The target is a DUF305 domain-containing protein from Paracoccaceae.

Target sequence: MKLIPLILAASLFAGMAAGQDMAAMVDPAMKPLMEPMDAMMKAMPMASTGKPDADFLLMMIPHHQSAIDMARVELANGKDDATRAMAQKVIDAQTAEIAQMHEMLKAMGVE

Starting binder sequence: DPEFERIARELLEWIKEKNGGKLSPDRARFAVAKAREYRDFFKSQGGKDPEYFLAQLRFPFDFL

Modelled complex:
Amino acid sequence: MKLIPLILAASLFAGMAAGQDMAAMVDPAMKPLMEPMDAMMKAMPMASTGKPDADFLLMMIPHHQSAIDMARVELANGKDDATRAMAQKVIDAQTAEIAQMHEMLKAMGVE
Amino acid sequence: DPEFERIARELLEWIKEKNGGKLSPDRARFAVAKAREYRDFFKSQGGKDPEYFLAQLRFPFDFL
């Protein structure tokens, strides 16, 4: 732990200071996840509403949407029938949950 | 930037904990780079609370 994080942290910060070239990010397995991750963070609220229940819903909506987006990637590229079936279930269930969460936010007067 | 160093350290410890104590150098570099990008966006949109940001930051890394 201490050796690996220390060496890695120093290397990352030194690279940023020296060149600002982050060119090879770069596990290819990460590329399909990058767009859903970015979209999730851009859709997150920037401040608490002061209402914990509303804050939970407002954070869960973009989290659900990201899971749907990743499930669609599985449907476009996946080859295992059982995995593809699970991805479709994720899409169906979480789409309905997002709609319900919006109705709950309206009922709270937040939306 | 001491605030970002803390955020990055806490994120990396969280990722490592959820992965059985393991975190490759490539994943750590990716996580720190994305965390910086997301923090810059958060601040550009008027976000002010680093603890609120850190709580949100863990969500995209559920998929990592």

Every structure and outcome described here came from computation, and no affinity was measured.

The first variant was G47→I, in the binder loop between the second and third helices, where glycine only grazed target M46. With this replacement made, binding was predicted to be far poorer. The complex could not be modelled with confidence. Glycine can adopt backbone angles that a branched residue cannot, so isoleucine may have strained the turn. The starting design remained the parent, the design on which further replacements were made.

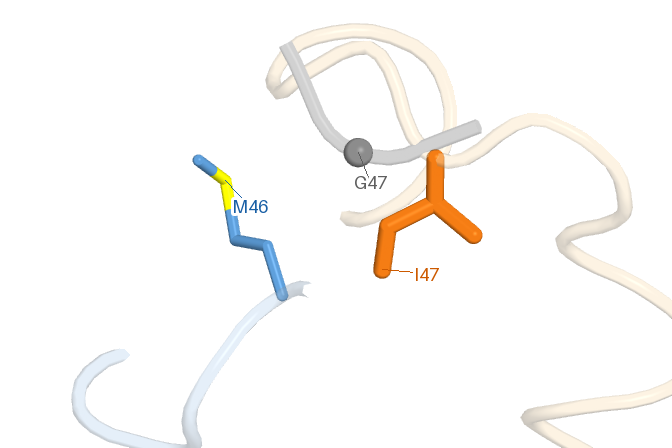
G47→I near target M46, with the old side chain gray, the new one orange and target residues blue. The close-ups each come from a single predicted structure, whose polar contacts are dashed; the discussion ignores those that don't recur across predictions.

F61→Y/F63→D changed two aromatics in the binder's third helix. F61 had rested on target M37, and F63 on target M40, H63 and M70. The pair was predicted to reduce affinity greatly and was dropped. No reliable pose emerged. A hydroxyl and a charge may have been costly to bury among methionines, though their effects could not be separated.

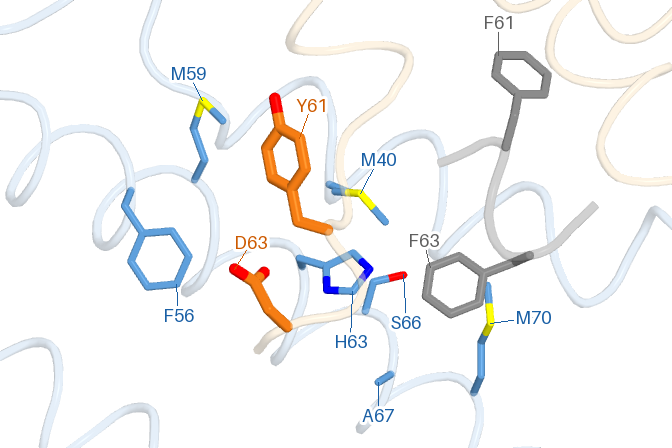
F61→Y/F63→D with target M40, H63, M70 and neighboring residues.

F30→Y/F41→K altered the second helix, where F30 lay against target M30, M34 and M37, and F41 against target K42. With these replacements, the binder was expected to bind less tightly, and the parent stayed. Its placement became uncertain. Tyrosine may have been too polar for the methionine cluster, or the new lysine may have been repelled by target K42.

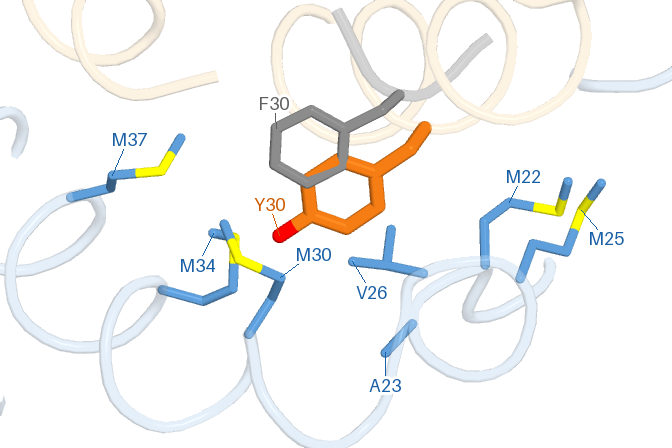
F30→Y with target M30, M34, M37 and their neighbors.

E5→D shortened an acidic side chain in the first helix that had touched target F13. It was likely a wash and was not kept. Aspartate made no lasting contact with the target, which suggested that the touch on F13 had contributed little.

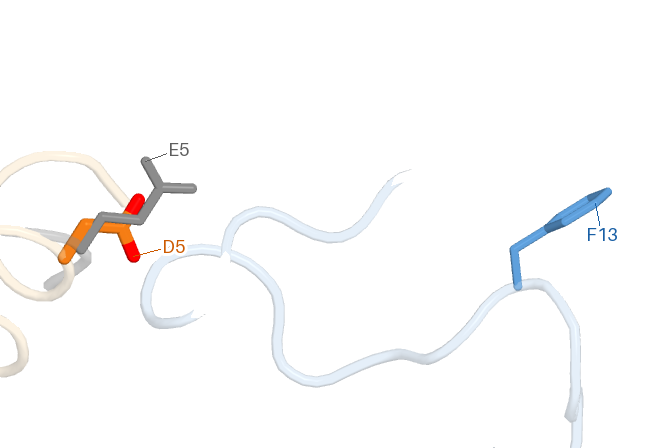
E5→D beside target F13.

Y38→L replaced a second-helix tyrosine that hydrogen-bonded to target D38 and packed against both D38 and M41. Predicted affinity after Y38→L was sharply reduced, so the tyrosine stayed. The variant had no dependable pose. Leucine offers a nonpolar surface but no hydrogen-bond donor, and it probably could not serve a site combining a methionine with an aspartate.

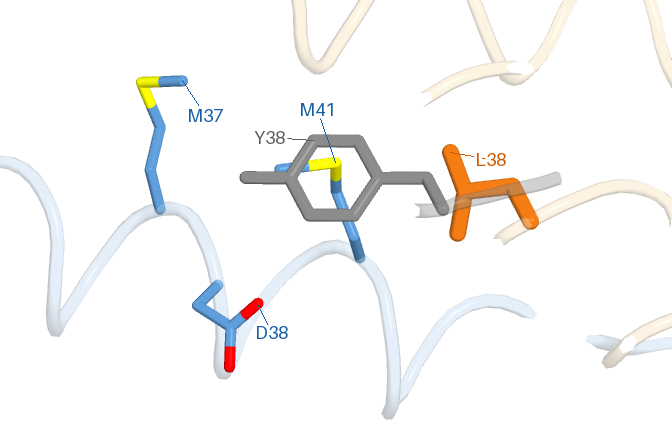
Y38→L with target M37, D38 and M41.

S24→N/F61→N combined a binder loop position that had no regular target contact with the phenylalanine resting on target M37. The pair impaired predicted binding and was set aside. Where the binder sat was unclear. Asparagine is a small, polar partner for methionine, making position 61 the more obvious suspect, but the loop replacement could also have mattered.

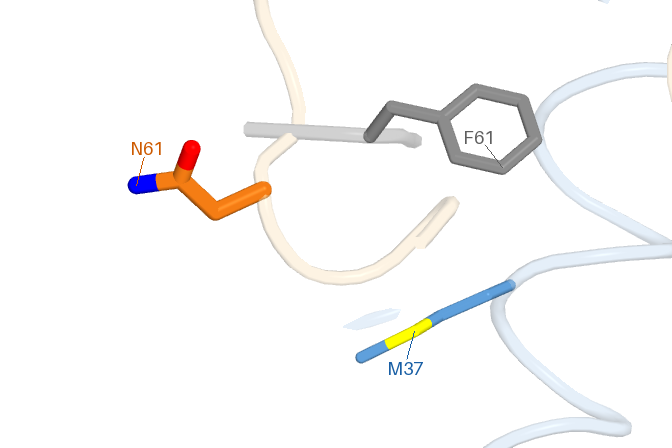
F61→N beside target M37.

A28→V/F30→D came next, both in the second helix. A28 had touched target L8, while F30 covered target M30, M34 and M37. With both made, binding was expected to be much poorer, and neither was kept. The prediction settled on no trustworthy arrangement. Exchanging a ring for a carboxylate in a nonpolar patch was a plausible cause, although valine, which favors helices less than alanine, may have contributed.

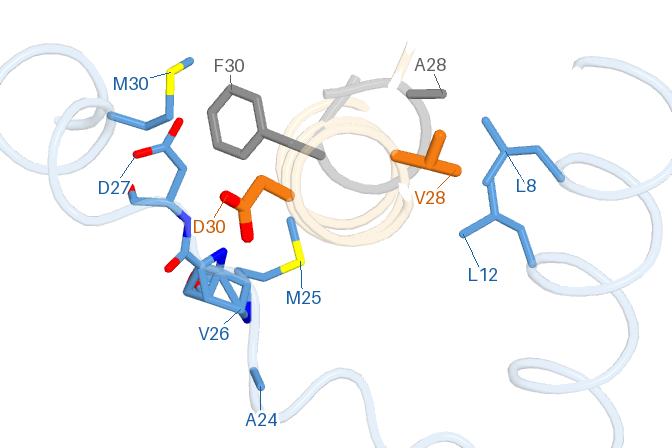
A28→V/F30→D with target L8, L12, V26, M30 and nearby residues.

Y52→W/Q56→I changed the third helix where it faced a target loop. Y52 had lain along target P45, M46, A47 and S48, hydrogen-bonding to the A47 backbone. Q56 had touched target M44 and M59 and hydrogen-bonded to the P45 backbone. The variant was predicted to enhance affinity greatly and became the parent.

W52 kept the loop contacts, hydrogen-bonded to the backbone of target P45 and reached target D55 and M59. I56 packed among target M41, M44 and M59. Elsewhere, binder Y38 gained a hydrogen bond to the target M37 backbone, while binder F41 and F63 picked up target M46 and L33, respectively. The broader ring and the nonpolar isoleucine both plausibly suited this methionine-rich surface, but neither could be credited separately.

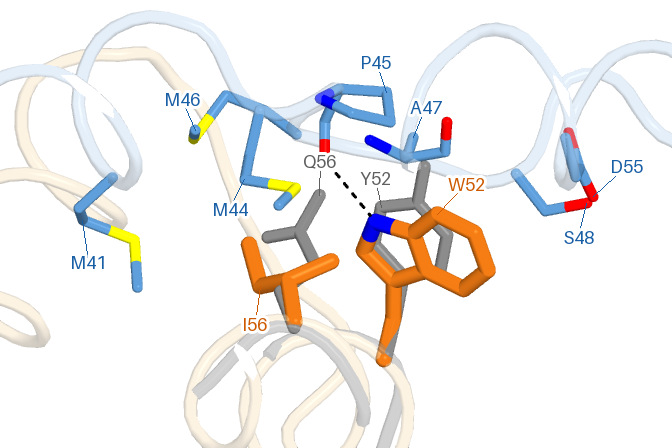
Y52→W/Q56→I with target M41, the M44 to S48 loop and D55.

F63→N removed the ring near the binder's C-terminus, which in this parent touched target L33, M40, S66 and M70. With F63→N, the binder was expected to bind about as tightly, and the parent was retained. Asparagine touched only target M70. Despite its broad contact, the phenylalanine seemed dispensable here, perhaps because it sat at the end of the helix.

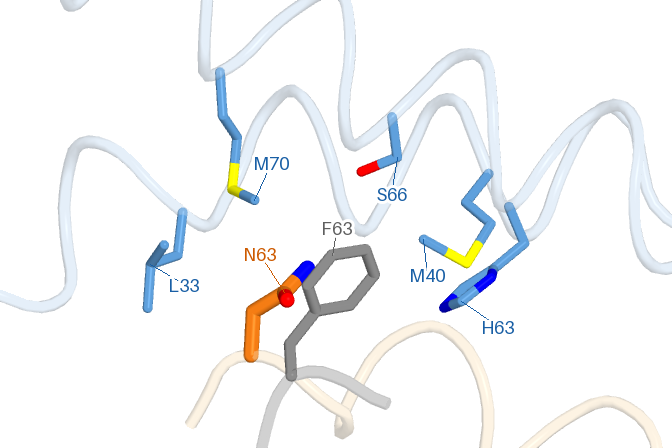
F63→N with target L33, M40, H63, S66 and M70.

R27→M/R29→Y replaced two arginines early in the second helix. R27 had touched target M30, whereas R29 had no consistent partner in this parent. The pair was likely a major setback and was discarded. Binder M27 met target F13, Y29 met target M16 and M22, and the binder shifted. Binder F30 lost target M30 and M37 while gaining M22, and Y38 lost its bond to the target M37 backbone. Although binder F63 also gained contacts, the new nonpolar surface may have drawn the binder away from a better seat.

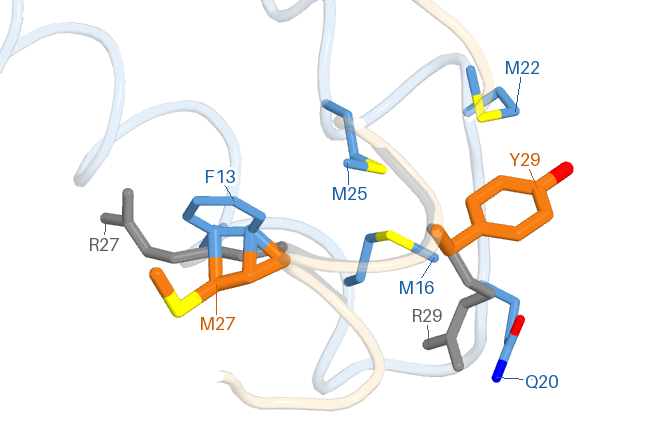
R27→M/R29→Y with target F13, M16, Q20, M22 and M25.

F59→A/D62→S trimmed two third-helix residues. F59 had packed on target M44, M59, M60 and H63, and D62 had hydrogen-bonded to that histidine. Predicted affinity was essentially unchanged, and the pair was not adopted. Alanine only brushed target M40, M44 and H63, while serine preserved the hydrogen bond. The contacts did not explain why losing so much packing cost so little.

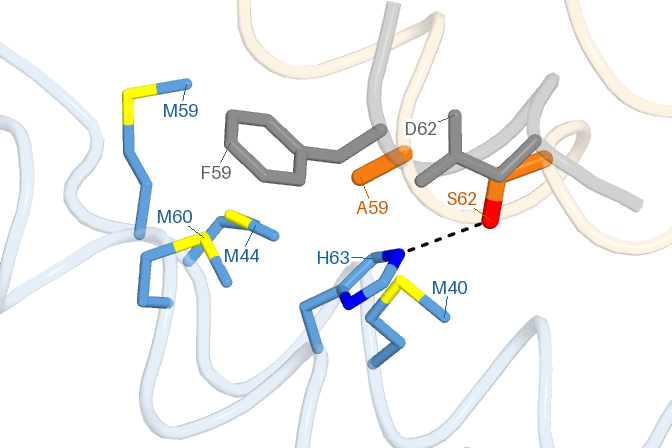
F59→A/D62→S with target M40, M44, M59, M60 and H63.

Y38→L was then made in the parent carrying W52 and I56. Here the tyrosine hydrogen-bonded to target D38 and to the backbone of M37 and D38, and packed on D38 and M41. The replacement was predicted to impair binding severely and was rejected. Leucine retained only target M41, the binder moved, and binder F41 and F63 lost target M46 and L33, respectively. Two large predicted losses from this single replacement suggested that tyrosine's ring and hydrogen bonds helped fix the binder's position.

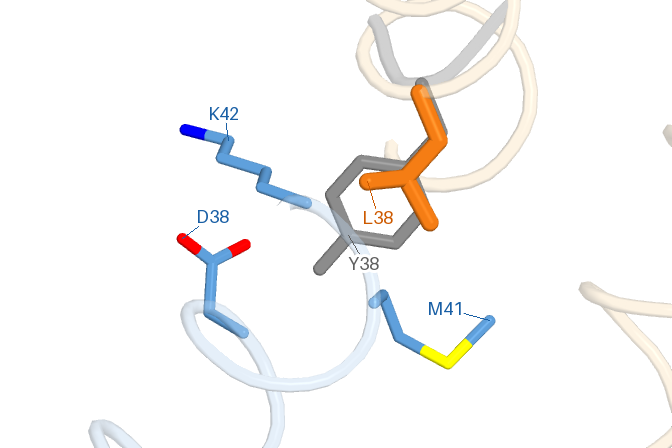
Y38→L with target D38, M41 and K42.

R29→H/W52→L paired the arginine lacking a steady partner with the tryptophan that spanned target P45 to S48, D55 and M59 and bonded to the P45 backbone. With these replacements made, modelled binding was far poorer, so the parent stood. H29 touched target L12 and M22, and L52 held only target M46 and A47. Binder Y38 lost its backbone hydrogen bonds, and F63 lost target L33. Either replacement, or their combination in this parent, could have disturbed the fit.

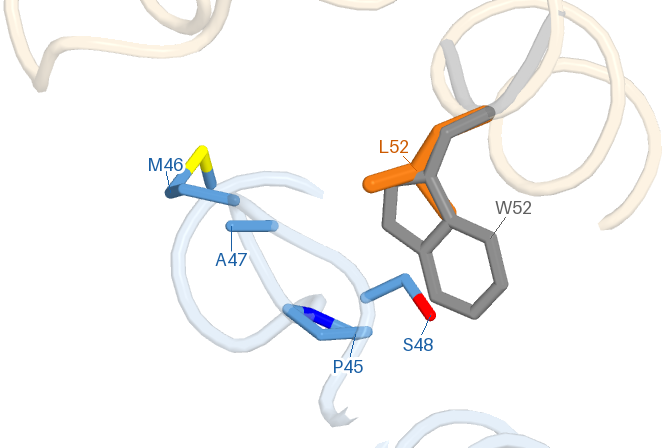
W52→L with target P45, M46, A47 and S48.

P60→I replaced a proline within the third helix that sat against target M37, M40 and M41. It was predicted to enhance affinity and was carried into the new parent. Isoleucine touched the same methionines. Binder F42 gained target M41 and F63 gained target H63, while binder F41, I56 and F63 lost target M46, M59 and L33, respectively. Isoleucine may have filled the methionine patch more snugly, or steadied the helix by supplying the backbone NH that proline lacks.

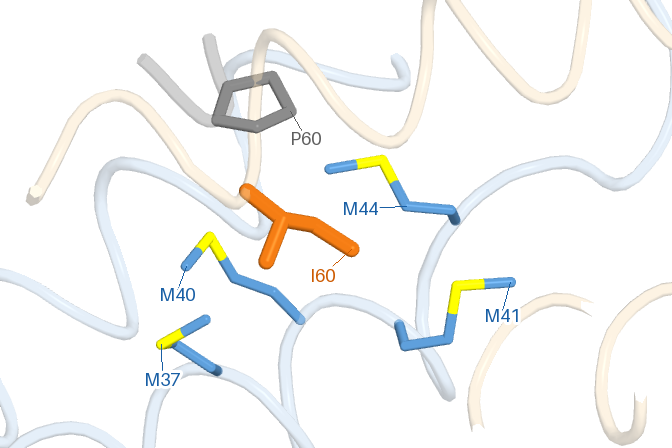
P60→I with target M37, M40, M41 and M44.

E5→V/F42→L altered the glutamate beside target F13 and a second-helix phenylalanine packed on target M41 and M46. With this pair, the binder was expected to bind much less tightly, and it went no further. No convincing complex was obtained. Since position 5 had tolerated aspartate, suspicion fell on the loss of the F42 ring, although valine was never tested alone.

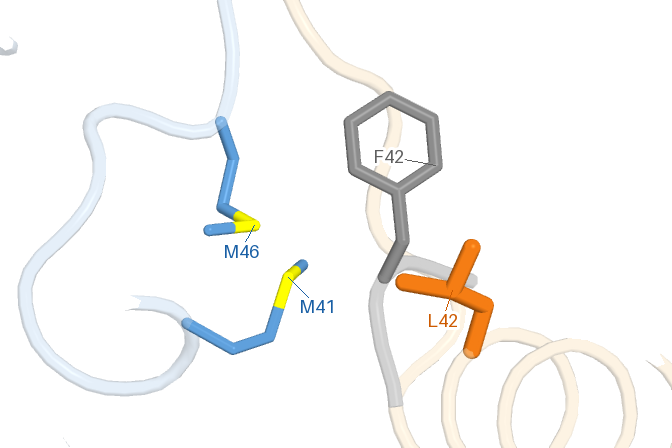
F42→L with target M41 and M46.

E10→K/D40→E changed residues in the first and second helices, neither in steady contact with the target. The pair was likely a wash and was left behind. The new side chains also stayed clear of the target, which probably explained why even a charge reversal mattered little.

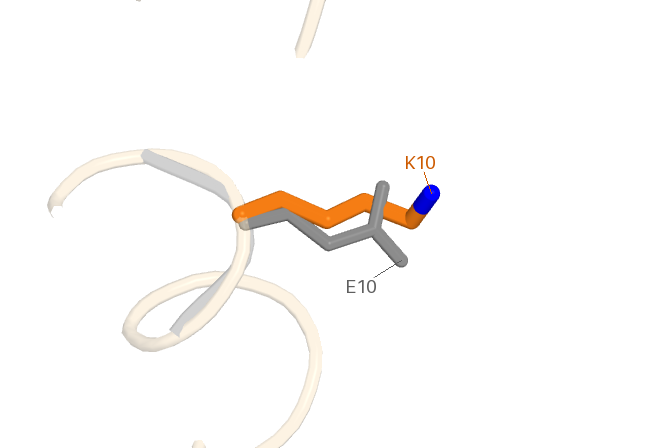
E10→K, with no target residue close enough to be drawn.

K16→I/F63→M replaced a first-helix lysine touching target I4 and the phenylalanine then lying on target M40, H63, S66, A67 and M70. Predicted affinity stayed about the same, as did the choice of parent. I16 still touched target I4, and binder M63 packed on target M37, M40 and M70. Like the earlier asparagine, this suggested that position 63 did not need a ring.

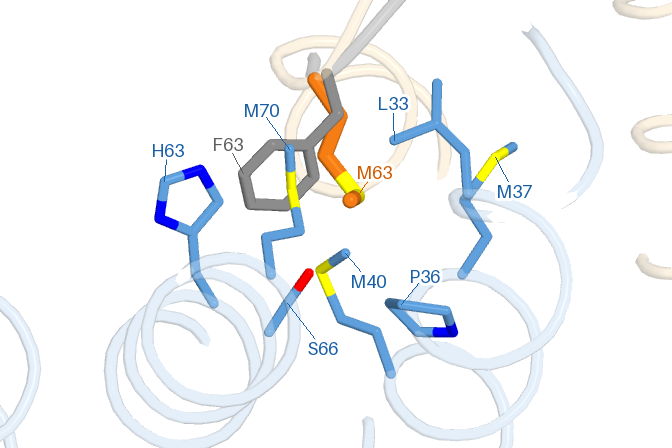
F63→M with target M37, M40, M70 and surrounding residues.

E13→N/W52→L was made in the parent carrying I60. E13, in the first helix, had touched target I4, and W52 still covered target P45 to S48, D55 and M59, with its bond to the P45 backbone. The pair was predicted to improve binding and became the parent.

N13 had no lasting target contact, and L52 touched only target A47. However, binder A55 and I56 gained target M59 and binder F59 gained target F56, while binder R27 lost target M30. The smaller leucine may have let the third helix settle closer. Yet W52→L had also been part of a large predicted loss, when paired with R29→H and with proline at 60. Its effect may therefore have depended on context, or the accompanying replacements may have decided both results.

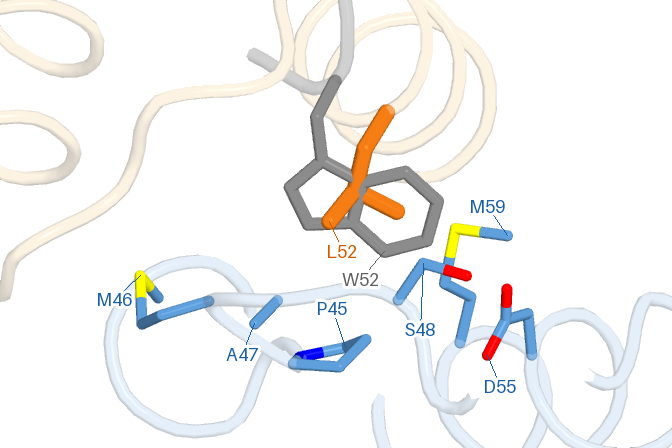
W52→L with target P45 to S48, D55 and M59.

This variant was the best overall. It differed from the start by E13→N/Y52→L/Q56→I/P60→I and was predicted to bind far better, with a confidently modelled interface.

Final binder sequence: DPEFERIARELLNWIKEKNGGKLSPDRARFAVAKAREYRDFFKSQGGKDPELFLAILRFIFDFL

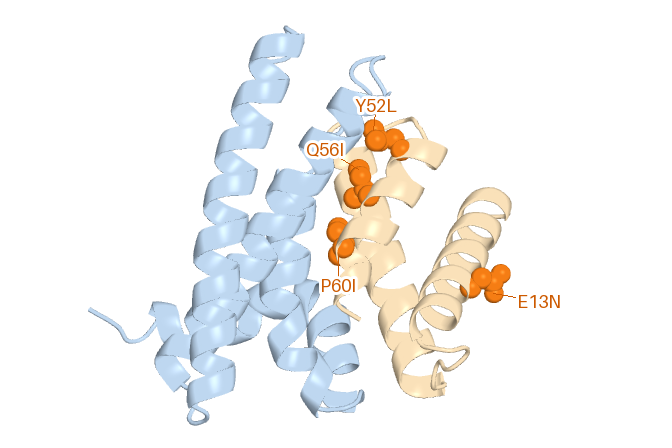
The final complex, with the target pale blue, the binder pale orange and side chains that differ from the start shown as orange spheres.

For this target, the predictions favored nonpolar packing against a methionine-rich face, supplied by the binder's second and third helices. The best-supported requirement was tyrosine at binder position 38, which lay on target M41 and hydrogen-bonded to target D38, with binder K34 forming a salt bridge to the same aspartate. Isoleucine was preferred to proline at 60, against target M37, M40, M41 and M44. Isoleucine at 56, beside target M41, M44 and M59, was also favored, though only tested in a pair. The phenylalanines at binder 30, 41, 42 and 61 appeared worth keeping, again on evidence from paired replacements.

Binder position 52 accepted tryptophan or leucine in the right setting. Positions 59 and 63 tolerated smaller side chains despite their broad contacts, and position 62 bonded to target H63 through either aspartate or serine. The predictions argued against leucine at 38 and isoleucine in place of loop G47. More tentatively, they disfavored polar or charged residues at 30 and 61, and replacing the arginines at 27 and 29 with side chains that drew the binder toward the target's N-terminal segment.